Interviewer: The target is a DUF721 domain-containing protein from an Actinomycetota bacterium, possibly just one domain of it: MKRVVTDFGDNGAMYAIHERWDEAVGSAISQHCRPRRLSKGELLVEVDHPGWATEVQYLEQDLLAKLVQLHPELDLRGIKVQVKRS

The starting antibody Fv, numbered sequentially along each chain, is: VH: QVQLKQSGAELMKPGASVKISCKATGYSDSPGTSEWVKQRPGHGLEWIGEIYILFSAANYNEKFKGKATLTADTSSNTAYMQLSSLTSEDSAVYYCARKFRKRISGGNYKSLMFWGQGTSVTVSS VL: DIQLTQSPASLSASVGETVTITCRASGNVGARLAWYQQKQGKSPQLLVYNADKRADGVPSRFSGSGSGTQYSLKINSLQPEDFGNYYCQHNPLYPWTFGGGTKLELK

The two are predicted to dock like this:
């Protein structure tokens, strides 16, 4: 397999996303929003408050564009949001 | 519609602190962000940072960490920027820009951005 | 951080001319690039967002283009009210960066 194959598996892709999460979103978002899992190109972002769920939904296109820019080898296609269970 | 009003011009002495306000009127569905920009005469625009009004969560340009502090008061829809330890290099016009989200038909949202009129800060020497 | 280099730094042109201002990014900005006009003593006004989308109320003589690291603002048939400063901006989720500006002067 060539080194540029995009078949990382979800664990490898999540490691890459976690490594650069603060760079991607800044400390304001990273303190309240965390990547949880990646499935079929959809990144689940867990947030600590319903208000942040609304903000992440608004920011979906910007967040996705930033993550694709930082991780062009990943097949990121969308963002899903869930509120962390209190 | 949405309007942003910044606090008035400030004449300050070196070493002092100043707090600039940026109040939004004309409600939107999301509190959004307040962006802050510095412009010195003969210089371009420099991004200072942004604050998500929800929970007063801020991102800073590294150049301005320690110089600028961003806060917000959600109940009055007002964002603040405090500049500390003023020097002549802090003499500038400071703009706030607010990014809002407004609900439109079909359950979608559009992004809107409005600029304040600017606040002149002059630091005497 | 992405750095933006605008050129030219200043430009003189006559009414009716077509001018082009360029903005080069230090890395791929994925068309997340905006153009602003700032007239003397006024706040910046958005002209173009997402590289080629004209903001509401902006005359059709303004157009943006580009991809990757190279972007342009074109002003067709320059009008007297078009003089002032022009800035490109990379506006991703975070952070914002601005180009150094282009001063457009009418001859």
């Amino acid at each position: 397999m060539k080194r540029v194959v995009t078949d990382f598996g979800d664990n490898g892709a999540m490691y890459a996303i976690h490594e650069r999460w603060d760079e991607a979103v800044g400390s304001a978002i990273s303190q309240h929003c965390r990547p949880r899992r990646l499935s079929k190109g959809e990144l689940l972002v867990e947030v600590d408050h319903p208000g942040w769920a609304t903000e992440v939904q608004y920011l979906e296109q910007d967040l996705l564009a930033k993550l694709v820019q930082l991780h062009p080898e990943l097949d990121l296609r969308g963002i899903k949001v869930q509120v962390k269970r209190s | 519609q949405v309007q942003l009003k910044q606090s008035g011009a400030e004449l300050m002495k070196p070493g002092a602190s100043v707090k600039i306000s940026c109040k939004a009127t004309g409600y939107s569905d999301s509190p959004g962000t307040s962006e802050w920009v510095k412009q010195r005469p003969g210089h371009g625009l420099e991004w200072i940072g942004e604050i998500y009004i929800l929970f007063s969560a801020a991102n800073y340009n590294e150049k301005f960490k320690g110089k600028a502090t961003l806060t917000a008061d959600t109940s009055s829809n007002t964002a603040y920027m405090q500049l500390s330890s003023l020097t002549s290099e802090d003499s500038a016009v400071y703009y706030c820009a607010r990014k809002f989200r407004k609900r439109i038909s079909g359950g979608n949202y559009k992004s809107l951005m409005f600029w304040g009129q600017g606040t002149s800060v002059t630091v005497s020497s | 951080d992405i750095q933006l280099t605008q050129s030219p730094a200043s430009l003189s042109a006559s009414v009716g001319e077509t001018v082009t201002i360029t903005c080069r990014a230090s890395g791929n900005v994925g068309a997340r690039l905006a153009w602003y006009q700032q007239k003397q003593g006024k706040s910046p006004q958005l002209l173009v967002y997402n590289a080629d989308k004209r903001a509401d109320g902006v005359p059709s003589r303004f157009s943006g283009s580009g991809s990757g690291t190279q972007y342009s603002l074109k002003i067709n048939s320059l009008q007297p009210e078009d003089f002032g400063n022009y800035y490109c901006q990379h506006n991703p989720l975070y952070p914002w960066t601005f180009g150094g500006g282009t001063k457009l002067e009418l001859k």

Designer: All structures and binding effects here are computational predictions, with no experimental measurement behind them.

Interviewer: Does VH G32Y raise, lower or preserve binding to the target?

Designer: It lowers predicted binding sharply. VH Gly32, in CDR-H1, only grazes target Glu55, and with tyrosine there the complex cannot be modelled reliably. The loop may lack room for a ring, or may need glycine's backbone flexibility.

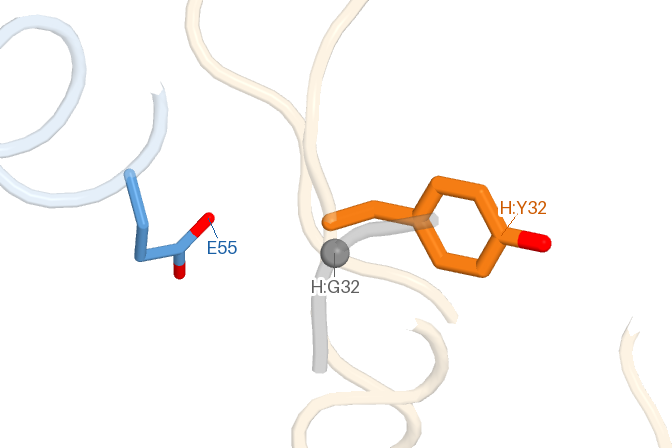
VH G32Y beside target Glu55, with the old side chain gray, the new one orange and target residues blue. In every panel, a dashed line is a polar contact in that particular model; some don't hold up in repeat predictions, and the text doesn't count them.

Interviewer: Will the target be bound less tightly after VH R103I with VL N28T/V29A?

Designer: Yes, less tightly, by prediction. VH Ile103 gains contact with target Tyr58, and the backbones of VL Thr28 and Ala29 hydrogen-bond to target Gln69, where the old residues made little or no contact. VL Leu93 loses target Ile29, but the contacts offer no clear explanation for the decline.

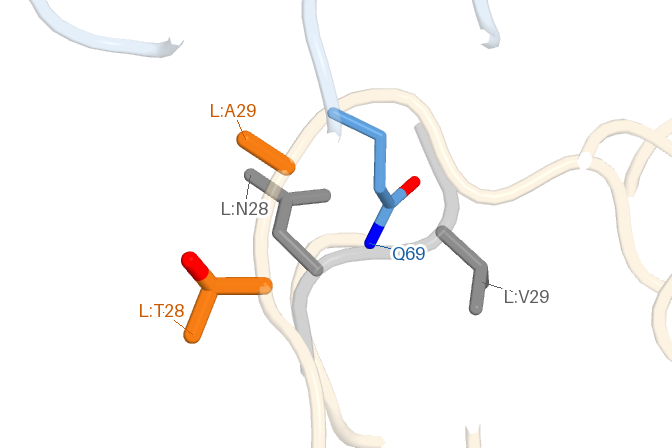
VL N28T/V29A near target Gln69, with the old binder laid onto the new pose.

Interviewer: Does the variant with VH N59H and VL L93S bind less or more avidly than the parent?

Designer: Far less avidly, the prediction says, and it finds no dependable placement. VH Asn59, in CDR-H2, hydrogen-bonds to the backbone of target Ser27 and Ala28, a geometry histidine may not match. VL Leu93, in CDR-L3, rests against target Val25, Ile29, Leu59, Asp62 and Leu63, a mostly hydrophobic patch ill suited to serine. Either change could be responsible.

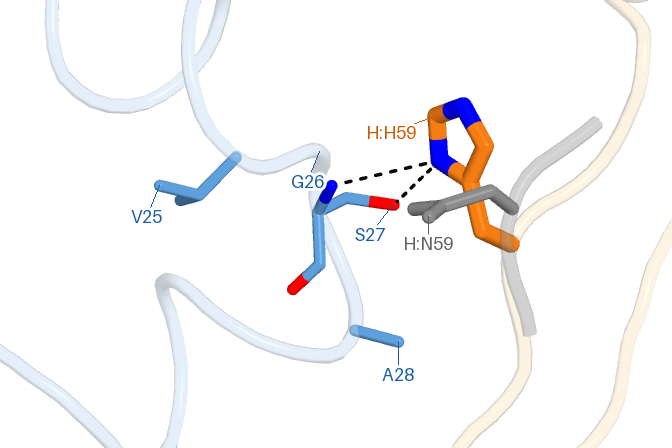
VH N59H beside target Val25, Gly26, Ser27 and Ala28.

Interviewer: How does VH L112M with VL V29I/P92W alter the interaction?

Designer: The predicted interaction is enhanced, and this becomes the parent. VL Pro92 had no lasting contact, whereas Trp92 lies against target Asp62, Ala65 and Lys66, hydrogen-bonding to Gln69 and, through its backbone, to Lys66. The pose shifts: VL Leu93 now meets target Glu23, Lys66 and Leu70, and VH Arg101 gains a salt bridge to target Glu55. A broad ring covering a helix face is a plausible cause, though the other mutations could help without touching the target.

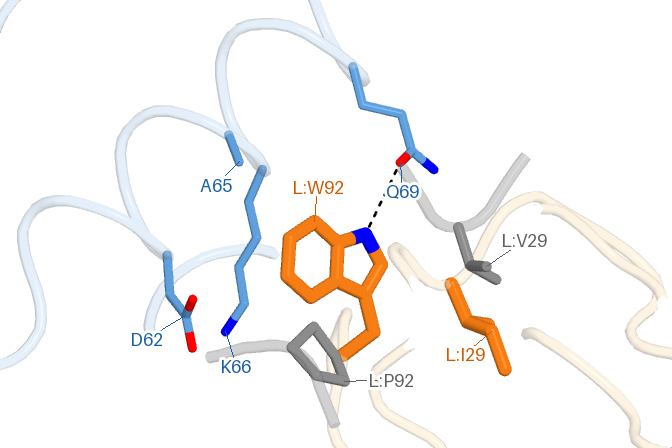
VL P92W/V29I with target Asp62, Ala65, Lys66 and Gln69.

Interviewer: Would ordering VH F55Q with VL L93V give me a better binder?

Designer: No, a much worse one is predicted. VH Gln55 stays against target Trp52 and hydrogen-bonds to the Gly51 backbone, but gives up phenylalanine's aromatic surface. The shorter VL Val93 keeps target Glu23 while losing Lys66 and Leu70. The pose moves and VH Arg101's salt bridge breaks, so new hydrogen bonds apparently fail to compensate.

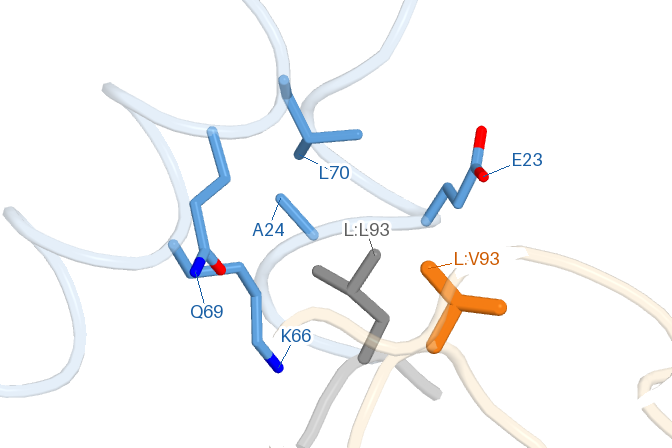
VL L93V with target Glu23, Lys66 and Leu70.

Interviewer: Is binding raised, lowered or preserved by VH F55Y/Y109Q with VL Y94W?

Designer: Lowered, in the model. VH Tyr55 and VL Trp94 keep their predecessors' contacts and add hydrogen bonds to the backbone of target Gly51 and Val25, respectively. VH Gln109 still touches target Tyr58, though without an aromatic ring. These contacts leave the drop unexplained.

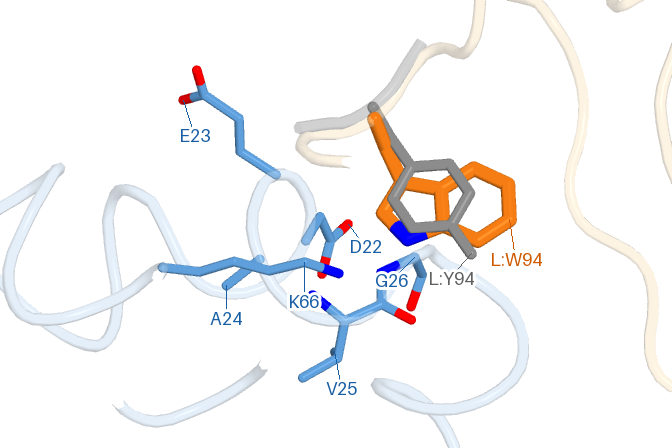
VL Y94W with target Glu23, Val25 and Gly26.

Interviewer: Is the target held less tightly after VH A57F/Y109K with VL R32K?

Designer: Yes, far less tightly by prediction, with no trustworthy bound arrangement. VH Ala57 sits against target Ala28 and Trp52, where phenylalanine may be too bulky. VH Tyr109 gives up its ring beside target Tyr58, and lysine may not reproduce VL Arg32's salt bridge to target Asp62. Their effects cannot be separated.

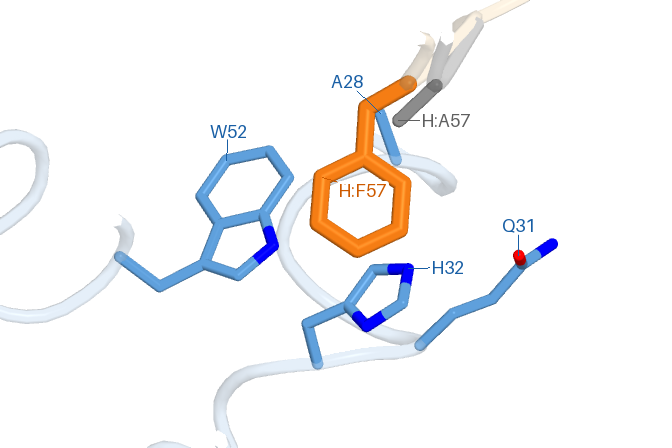
VH A57F near target Ala28 and Trp52, with the variant laid onto the earlier design's pose.

Interviewer: Does the VH R101H variant bind less or more avidly than the parent?

Designer: Less avidly, as computed. VH Arg101, in CDR-H3, pairs with target Glu55 and leans on Tyr58, and histidine does neither. Being shorter and mostly uncharged, it probably lacks both the reach and the charge this spot favors.

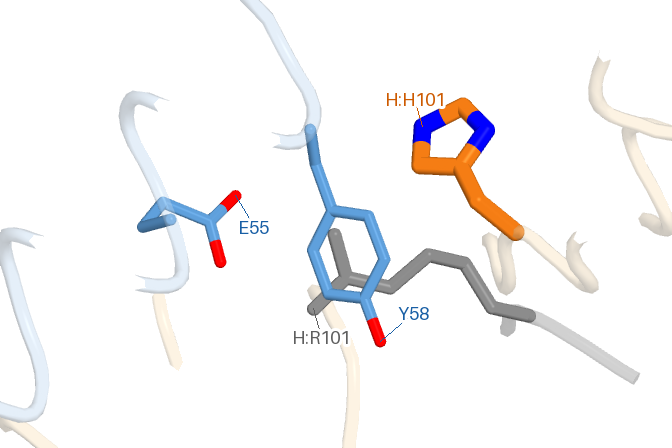
VH R101H with target Glu55 and Tyr58.

Interviewer: What do VH S111Y and VL L93I do to the interaction?

Designer: The modelled interaction is greatly diminished. VH Ser111 brushed target Tyr58, and tyrosine makes no lasting contact. VL Ile93 keeps target Glu23 and Leu70 but loses Lys66, while VL Trp92 loses target Asp62. Leucine's particular shape may matter, although the added ring could also disturb CDR-H3.

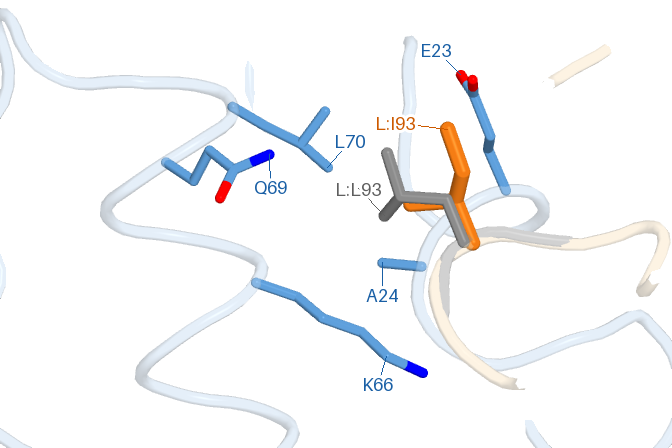
VL L93I with target Glu23, Lys66 and Leu70.

Interviewer: Would VH Y52K/R101N/Y109I give me a better binder than I have now?

Designer: No, a worse one is expected. VH Tyr52 touched target Ala28, Trp52 and Glu55, whereas lysine meets Ile29 and Trp52 and forms no salt bridge. VH Ile109 retains target Tyr58. VH Asn101 hardly reaches it and loses the pairing with target Glu55, echoing the histidine result, though the blame may be shared.

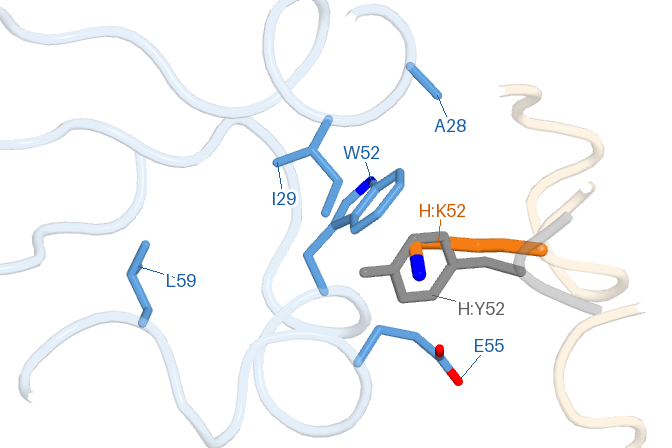
VH Y52K with target Ala28, Ile29, Trp52 and Glu55.

Interviewer: Does VH S34M/K99L raise, lower or preserve binding?

Designer: It raises predicted binding, and both mutations join the parent. Neither position makes steady contact with the target, before or after. Elsewhere, VH Tyr52 gains a hydrogen bond to target Glu55 and VH Arg103 engages target Tyr58, while a few contacts lapse, including VH Ala58's bond to target Ser27. The hydrophobic replacements may help seat the loops from behind.

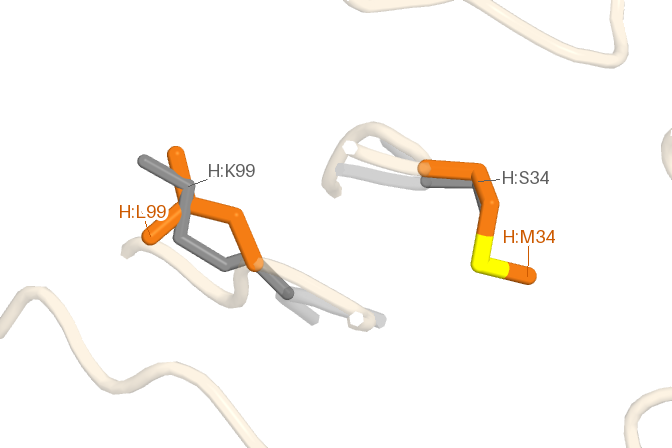
VH S34M/K99L, with no target residue close enough to be drawn.

Interviewer: Will binding be less tight after VH Y52S with VL L93F/Y94S?

Designer: Yes, much less tight by prediction, and the binder's position becomes uncertain. VH Tyr52 lay against target Ile29, Trp52 and Glu55, and VL Tyr94 ran along target Glu23 to Gly26. Serines probably cannot cover either surface, while VL Phe93 may fit poorly beside target Lys66 and Leu70.

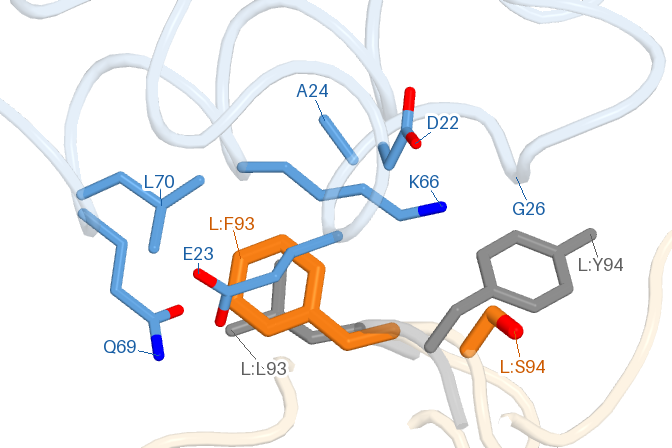
VL L93F/Y94S near target Glu23, Gly26, Lys66 and Leu70, with the variant laid onto the earlier design's pose.

Interviewer: Does VH F55Y with VL Y94F bind less or more avidly than the parent?

Designer: Far less avidly, according to the model. VH Tyr55 keeps target Gly51 and Trp52. VL Phe94 keeps its backbone bond to target Glu23 but no longer nestles against that residue or Ala24. VH Tyr52 and Arg103 also lose their hydrogen bonds to target Glu55 and Tyr58. Adding one hydroxyl and removing another seems to unsettle distant contacts, but which matters is unclear.

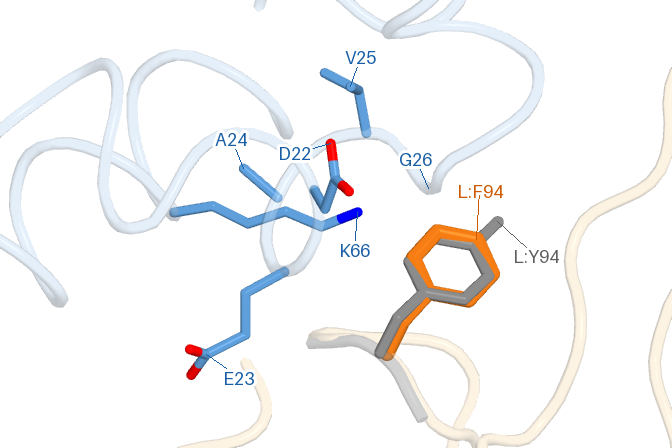
VL Y94F with target Glu23, Ala24, Val25 and Gly26.

Interviewer: How does VL W92L/Y94L change the interaction?

Designer: It is heavily diminished in the prediction, which settles on no reliable complex. VL Trp92 covered target Asp62, Ala65 and Lys66, and VL Tyr94 covered target Glu23 to Gly26. Leucines lack both the flat rings and their polar groups, so hydrophobicity alone appears insufficient for this pair.

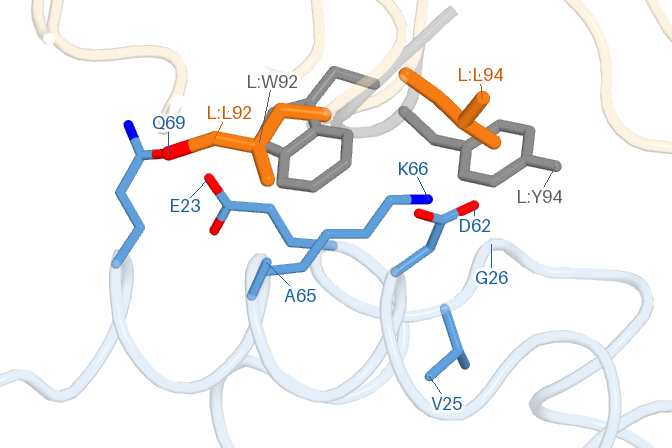
VL W92L/Y94L with target Glu23, Val25, Asp62, Lys66 and Gln69.

Interviewer: Would ordering VL W92F/Y94S get me a better binder?

Designer: No, it is predicted to be far worse. VL Phe92 touches target Ala65, Lys66 and Gln69, but loses Asp62 and the hydrogen bonds made with tryptophan. VL Ser94 merely skims target Glu23, losing the backbone bond. Both smaller side chains probably leave CDR-L3 less well anchored.

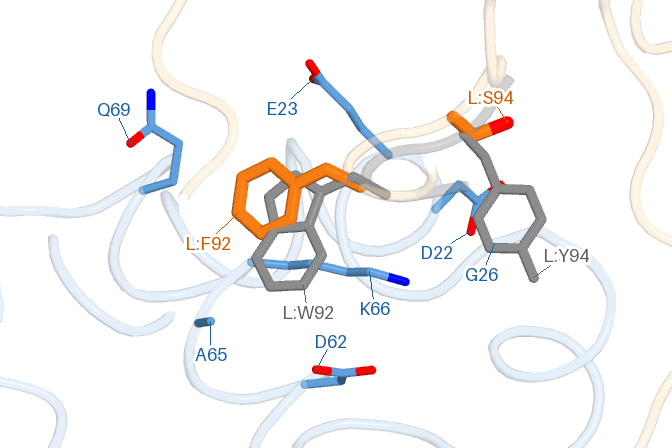
VL W92F/Y94S with target Glu23, Gly26, Asp62, Lys66 and Gln69.

Interviewer: Is binding raised, lowered or preserved by VH G106A with VL N28W/Y94E?

Designer: Greatly lowered, as computed. VH Ala106, like glycine, only brushes target Gln61. VL Trp28 keeps a backbone bond to target Gln69 but no longer rests against it. VL Glu94 loses nearly all of tyrosine's contacts, and its charge may be unwelcome near target Asp22 and Glu23, though it is not tested alone.

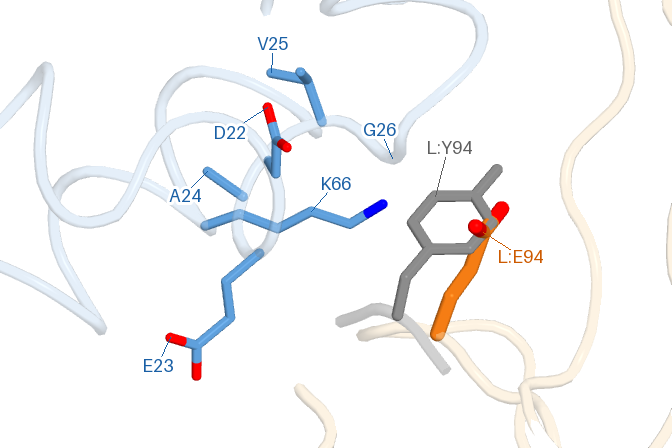
VL Y94E with target Asp22, Glu23, Val25 and Gly26.

Interviewer: Will the target be bound less tightly after VL N91L?

Designer: No, more tightly by prediction, so it enters the parent. Neither residue at this CDR-L3 position makes lasting target contact. However, the backbones of VH Gly107 and Asn108 now hydrogen-bond to target Gln61 and Asp62, respectively, while VH Tyr109 releases target Leu59 and Asp62. Leucine presumably acts indirectly, by repositioning the neighboring CDR-H3.

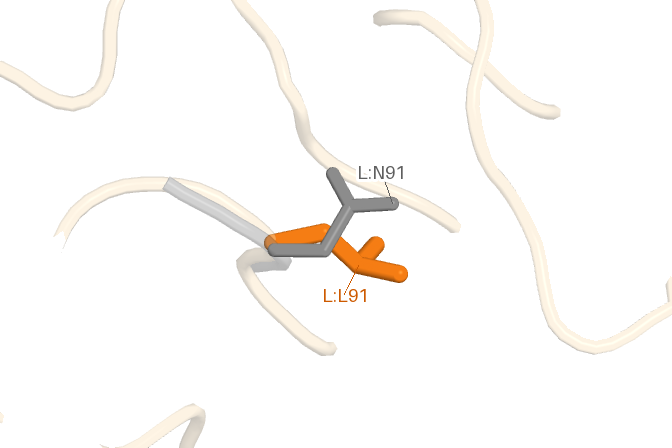
VL N91L, with no target residue near enough to be drawn.

Interviewer: Does VH P31G/S111F bind less or more avidly than the parent?

Designer: Less avidly, the model suggests. VH Gly31 loses proline's faint contact with target Glu55, and position 111 stays off the target. VH Tyr109 gains target Tyr58, but VH Tyr52 loses its hydrogen bond to target Glu55, and VH Gly106 and Gly107 lose theirs to target Gln61. Either mutation may distort its loop.

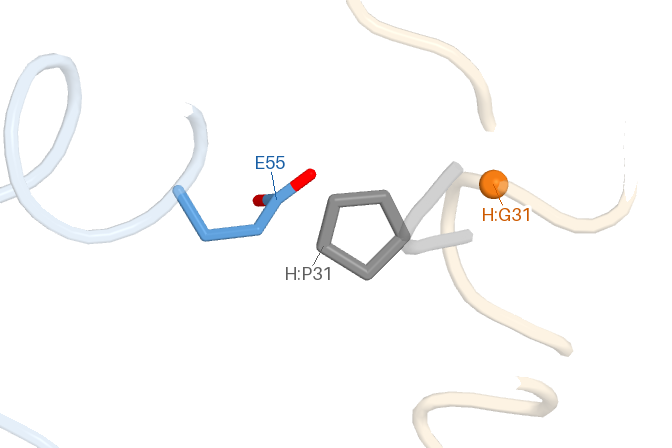
VH P31G beside target Glu55.

Interviewer: Which design is best overall?

Designer: The one carrying VH S34M/K99L/L112M and VL V29I/N91L/P92W. It is predicted to bind far better than the start, with a confidently modelled interface: VH: QVQLKQSGAELMKPGASVKISCKATGYSDSPGTMEWVKQRPGHGLEWIGEIYILFSAANYNEKFKGKATLTADTSSNTAYMQLSSLTSEDSAVYYCARLFRKRISGGNYKSMMFWGQGTSVTVSS VL: DIQLTQSPASLSASVGETVTITCRASGNIGARLAWYQQKQGKSPQLLVYNADKRADGVPSRFSGSGSGTQYSLKINSLQPEDFGNYYCQHLWLYPWTFGGGTKLELK

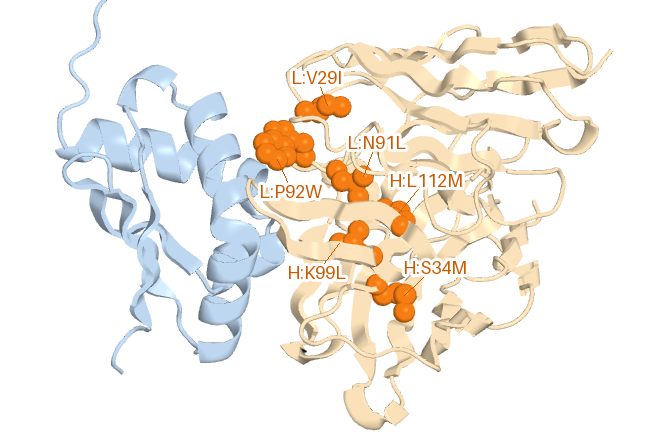
The whole final complex, with the target pale blue, the binder pale orange and side chains that differ from the start as orange spheres.

Interviewer: What does this target want from a binder?

Designer: The predictions favor broad aromatic coverage of a mostly helical surface. In CDR-L3, that means VL Trp92 against target Asp62, Ala65 and Lys66 and VL Tyr94 along target Glu23 to Gly26, with VL Leu93 reaching target Lys66 and Leu70. In CDR-H2, VH Tyr52, Phe55 and the small Ala57 gather around target Trp52, while VH Asn59 bonds to the backbone of target Ser27 and Ala28.

They also favor positive partners for the target's acids: VH Arg101 for Glu55, and VL Arg32 and VH Lys110 for Asp62, although VH Lys110 sits near the like-charged target Lys66. CDR-H3 adds backbone bonds to target Tyr58, Gln61 and Asp62. Behind the interface, hydrophobic residues appear helpful at VL position 91 and, as a pair, at VH positions 34 and 99.

They disfavor tyrosine at VH Gly32 and shorter, neutral replacements for VH Arg101. Every variant replacing VH Tyr52 or Phe55, or VL Trp92, Leu93 or Tyr94, also fares worse, even with conservative swaps, though always alongside other mutations. Extra hydrogen bonds alone are no sign of better predicted binding.